Reading a nanobody interface through its mutations

The target is a bacterial polymerase beta nucleotidyltransferase domain-containing protein, possibly just one domain of it: MNTLSASKREKITTILTKVLNSEEGVTFAYLYGSFVTDNFFRDIDIFIYTSEDKDFFVYPVNVKEKLFDAVAKSGIDTFVVDSFDVRIINDDPYDIMIDILREGRLIVDKEPDIRKDYIERISDEYRVNYFILDEAYGEDR

The starting binder is a 115-residue nanobody: EVQLVESGGGLVQAGESLRLSCAASGSLSSNAVMGWYRQPPGKQREGVAAISIRGVTSYAESVKGRFAISKANAKNTVYLQMNSLRPEDTAVYYCKVVQDGRDYWGQGTQVTVSS

Numbering runs sequentially along each chain, without an antibody scheme. All structures and binding effects here come from computation, not from measurement.

The site runs from the target's loop residues D55 and F57 onto a helical surface that includes V58, V61, K64, E65 and V81. At the start, the binder's Y37 and K96 hold target D55, while its V33 and V98 rest against target V58. The binder's CDR2 loop covers the rest.

Would V33->G, in the binder's CDR1, hurt its grip on the target? Yes, it is predicted to weaken binding. Valine rests against target V58, whereas glycine has no side chain to offer, and the variant has no reliable placement on the target. Lost hydrophobic contact and a looser backbone are both plausible causes. V33 stays.

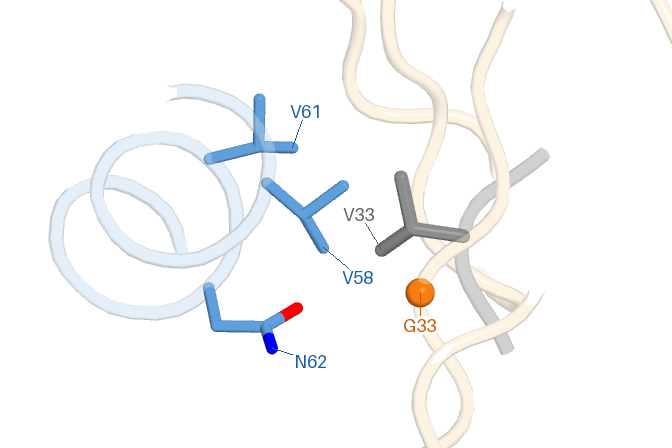
V33->G near target V58, V61 and N62, with the old side chain in gray, the new residue in orange and target residues in blue. Dashes in these pictures mark polar contacts in a single prediction; only those that persist from model to model count as bonds in the text.

After S52->R in CDR2, does binding go down? Yes, predicted binding drops. The binder's serine forms a hydrogen bond with target E65. Arginine might seem a natural partner for that glutamate, but no convincing complex emerges, perhaps because it is too long for the space. The mutation is dropped.

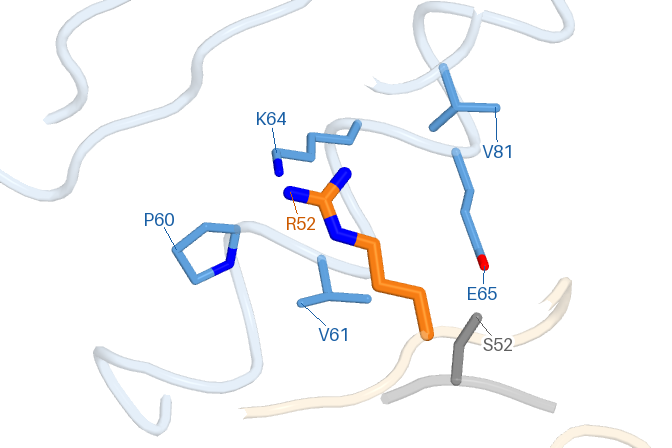
S52->R laid onto the earlier design's pose, among target P60, V61, K64, E65 and V81.

Does A50->W, also in CDR2, enhance affinity over the running best? No, modelled affinity is diminished. Alanine's methyl group sits against target F57, and with tryptophan the binding arrangement becomes uncertain. The large ring may crowd that phenylalanine instead of stacking with it. A50 remains.

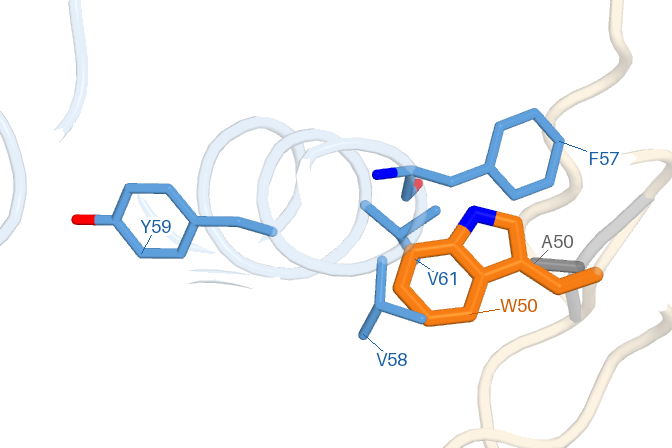
A50->W laid onto the earlier design's pose, beside target F57, V58, Y59 and V61.

Imagine a binder that differs from the running best only by R54->Y in CDR2. How would its affinity compare? It is expected to be lower. Arginine lies along target E65 and forms a salt bridge with target D69. The tyrosine variant has no dependable docking position, which suggests that positive charge matters beside this acidic patch. R54 is kept.

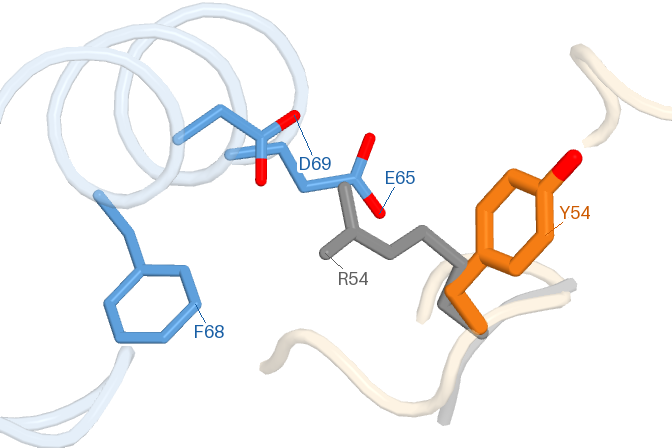
R54->Y with target E65, F68 and D69.

Which better describes S52->D, a stronger binder or a weaker one? A weaker one, by prediction. Serine can donate a hydrogen bond to target E65, whereas aspartate would bring a second negative charge. Repulsion is a reasonable inference, though the variant's placement is too uncertain to show it. The starting design is still the running best.

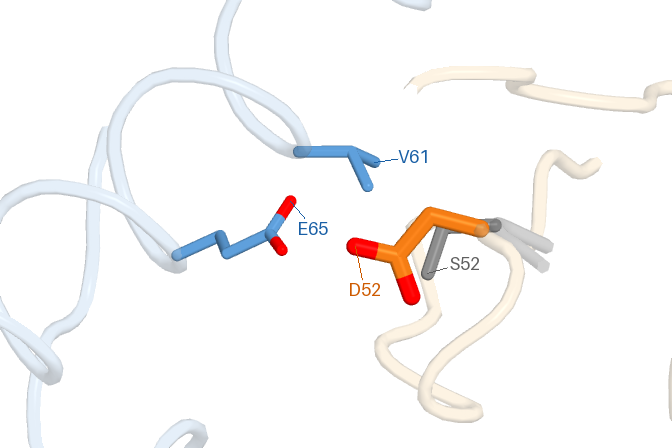
S52->D beside target V61 and E65.

True or false: S58->D, in the binder's CDR2, makes it bind less tightly? False; it is predicted to bind more tightly. Serine only grazes target F57 and V61. Aspartate keeps those light contacts and also brushes target K64, so attraction to the lysine's positive charge may explain the gain. This variant becomes the running best.

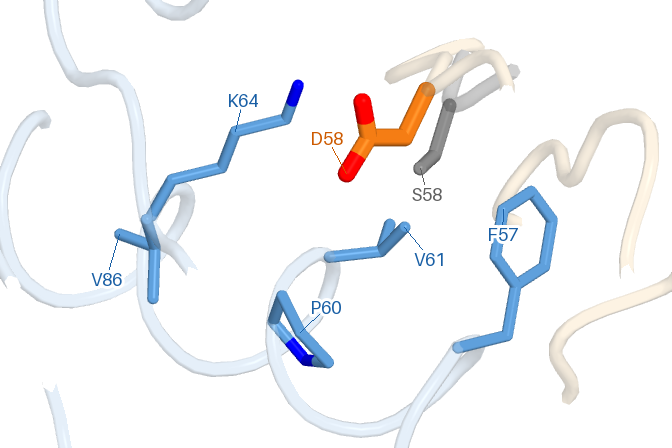
S58->D with target F57, P60, V61, K64 and V86.

Would A50->F in CDR2, together with K96->R in CDR3, hurt the grip? Yes, computed binding weakens. Phenylalanine meets target F57 as alanine does, and arginine preserves lysine's salt bridge to target D55. The contacts therefore leave the loss unexplained, and this round cannot assign it to either mutation. Neither is carried forward.

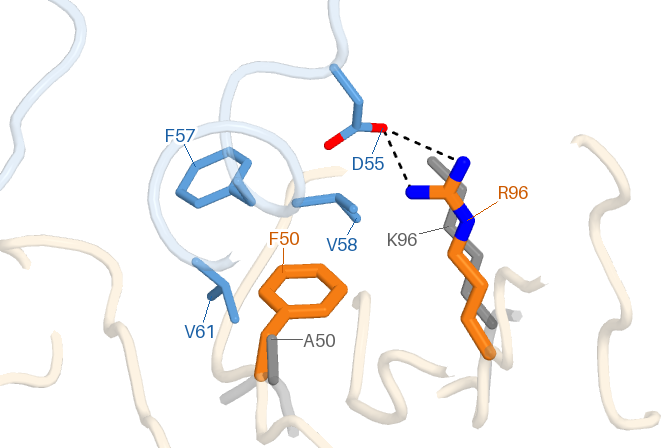
A50->F and K96->R near target D55, F57, V58 and V61.

Does binding fall after V33->N? Yes, in the model it falls. Valine's contact with target V58 gives way to an unsettled complex. Asparagine is close to valine in size, but its polar amide is probably a poor match for a hydrophobic neighbor. The running best is unchanged.

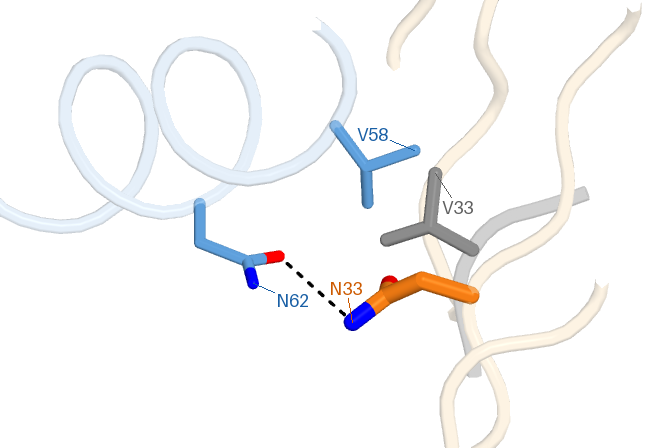
V33->N beside target V58 and N62.

Do V33->T in CDR1 and T57->I in CDR2 together enhance affinity? No, predicted affinity is greatly diminished. In the running best, binder V33 leans on target V58, while binder T57 only skims target K64 and D82. The double mutant cannot be placed with confidence. A polarity penalty at position 33 would fit the previous round, but the isoleucine could also be responsible. Both are discarded.

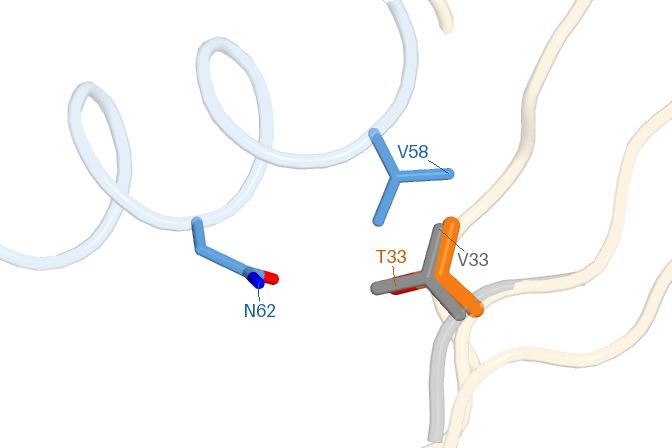
V33->T beside target V58 and N62.

Suppose the only change is S52->N. How would affinity compare? It is predicted to be much higher. Serine hydrogen-bonds to target E65; asparagine keeps that bond, adds one to target N62 and nestles against target V61. Binder R54 also gains a salt bridge to target E65. A neutral amide seems able to reach both polar partners without arginine's bulk or aspartate's charge. Binder N52 joins D58 in the running best.

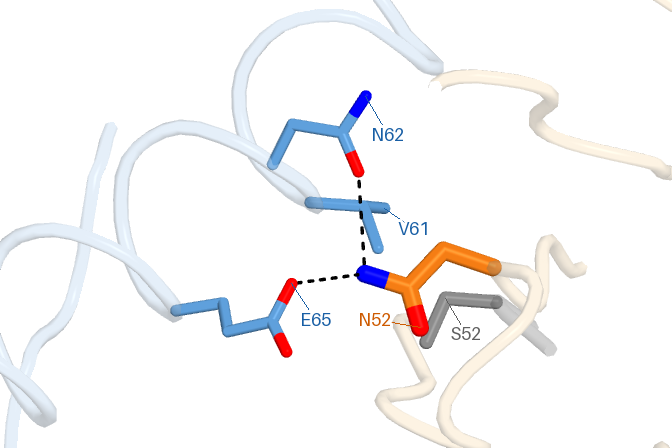
S52->N among target V61, N62 and E65.

Is the V56->K variant, altered in CDR2, a stronger binder or a weaker one? A far weaker one, according to the prediction. Valine is tucked among target V61, K64, E65 and V81, and lysine leaves no trustworthy bound arrangement. A long, charged chain probably fits this hollow badly, and target K64 may repel it. V56 stays.

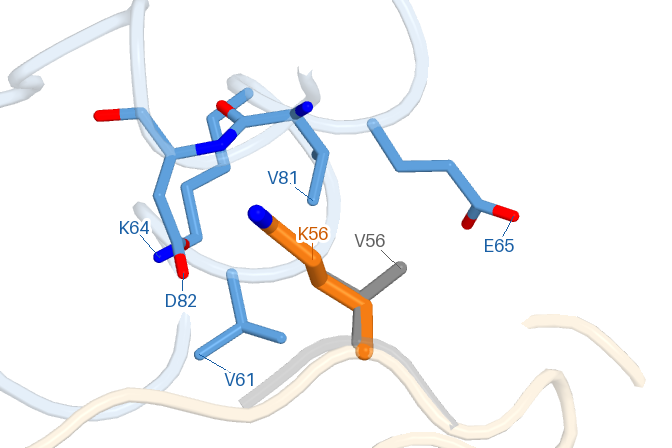
V56->K laid onto the earlier design's pose, among target V61, K64, E65, V81 and D82.

True or false: R54->K binds less tightly than the running best? False; modelled binding is roughly equal. Both side chains lie against target E65 and form a salt bridge with it. Set beside the tyrosine result, this suggests that a flexible, positive side chain matters more than arginine's particular shape. The running best keeps R54.

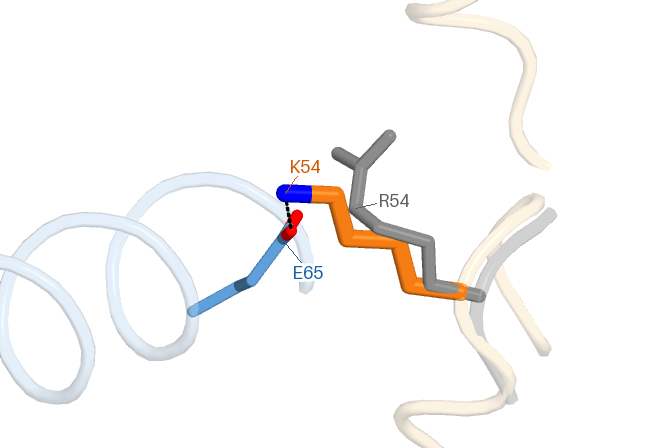
R54->K next to target E65.

Would N52->T loosen the binder's hold? Yes, it is expected to weaken binding. Threonine touches and hydrogen-bonds to target E65, but lacks asparagine's contacts with target V61 and N62. Binder N31 also loses its backbone hydrogen bond to target N62, and binder V56 loses its packing against target V61. The shorter, branched side chain may shift how the neighboring residues sit. N52 is retained.

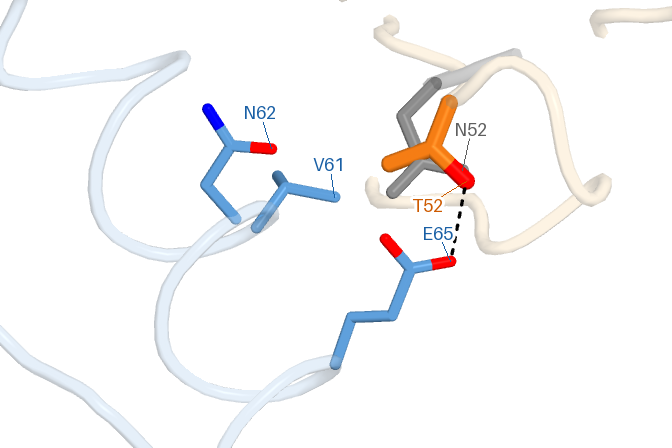
N52->T with target V61, N62 and E65.

Does the CDR1 pair N31->D and M34->I enhance affinity? Yes, computed affinity is enhanced. Binder position 31 makes a backbone hydrogen bond to target N62 both before and after, and position 34 has no lasting target contact in either form. Between them, binder V33 gains contact with target V61. A subtle reseating of the loop is plausible, but neither mutation can be credited alone. Both enter the running best.

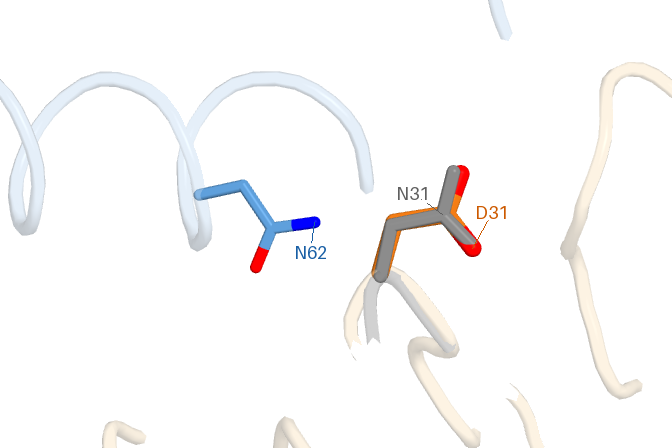
N31->D next to target N62.

Picture the running best with A50->Y and N52->D. How would its affinity compare? It is predicted to be much lower, and no credible complex appears. Tyrosine adds bulk where alanine meets target F57. Aspartate replaces the amide that bonds to target N62 and E65 with a negative charge. Either could do harm, and neither is kept.

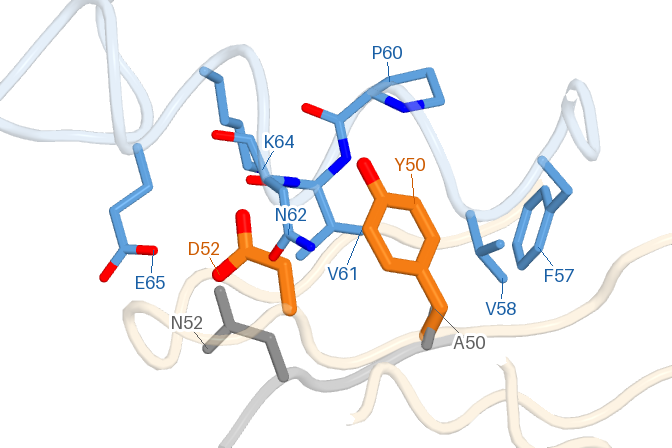
A50->Y and N52->D laid onto the earlier design's pose, near target residues including F57, V61, N62 and E65.

After N52->R, does binding go down? Yes, predicted binding drops sharply. Asparagine engages target V61, N62 and E65, while the arginine variant finds no well-defined seat. As when it replaces serine, arginine seems too large for its complementary charge to help. The mutation is set aside.

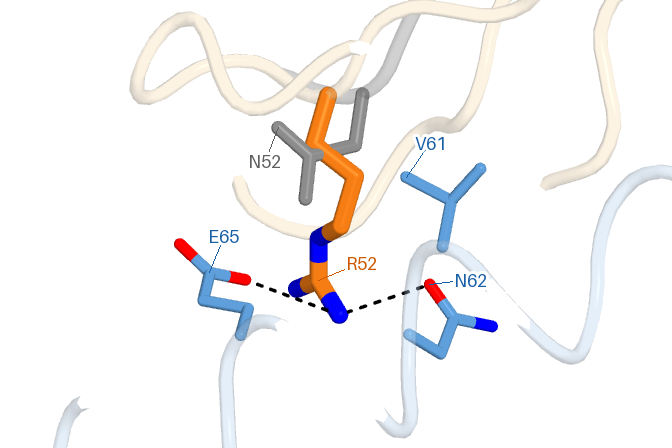
N52->R beside target V61, N62 and E65.

The best design overall carries N31->D, M34->I, S52->N and S58->D: EVQLVESGGGLVQAGESLRLSCAASGSLSSDAVIGWYRQPPGKQREGVAAINIRGVTDYAESVKGRFAISKANAKNTVYLQMNSLRPEDTAVYYCKVVQDGRDYWGQGTQVTVSS

It is predicted to bind far better than the start, with a confidently modelled interface in which binder D58 forms a salt bridge with target K64.

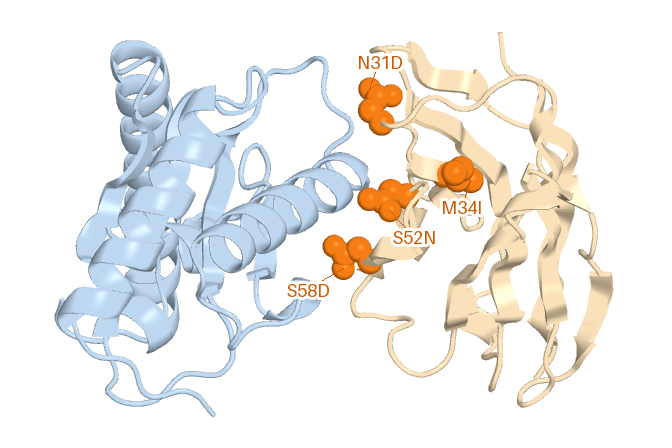
The whole final complex, with the target in pale blue, the binder in pale orange and the side chains that differ from the start as orange spheres.

For this target, the predictions favor a closely fitted CDR2. Binder position 52 does best with asparagine, whose neutral amide links target N62 and E65. Around it, they favor small alanine at 50 against target F57, compact valine at 56 against target V61 and V81, arginine or lysine at 54 facing target E65, and aspartate at 58 facing target K64.

In CDR1, they favor hydrophobic valine at 33 against target V58 and V61, with binder D31 and I34 supported only as a pair. Binder Y37 and K96 hold target D55, and binder V98 meets target V58, though no round tests these alone. Binder D103 lies near the like-charged target D55, a possible liability that is also untested.

The predictions argue against large aromatics at binder position 50, charged residues or threonine at 52, tyrosine at 54, lysine at 56, and glycine or a polar amide at 33. Complementary charge appears useful only where the side chain also fits.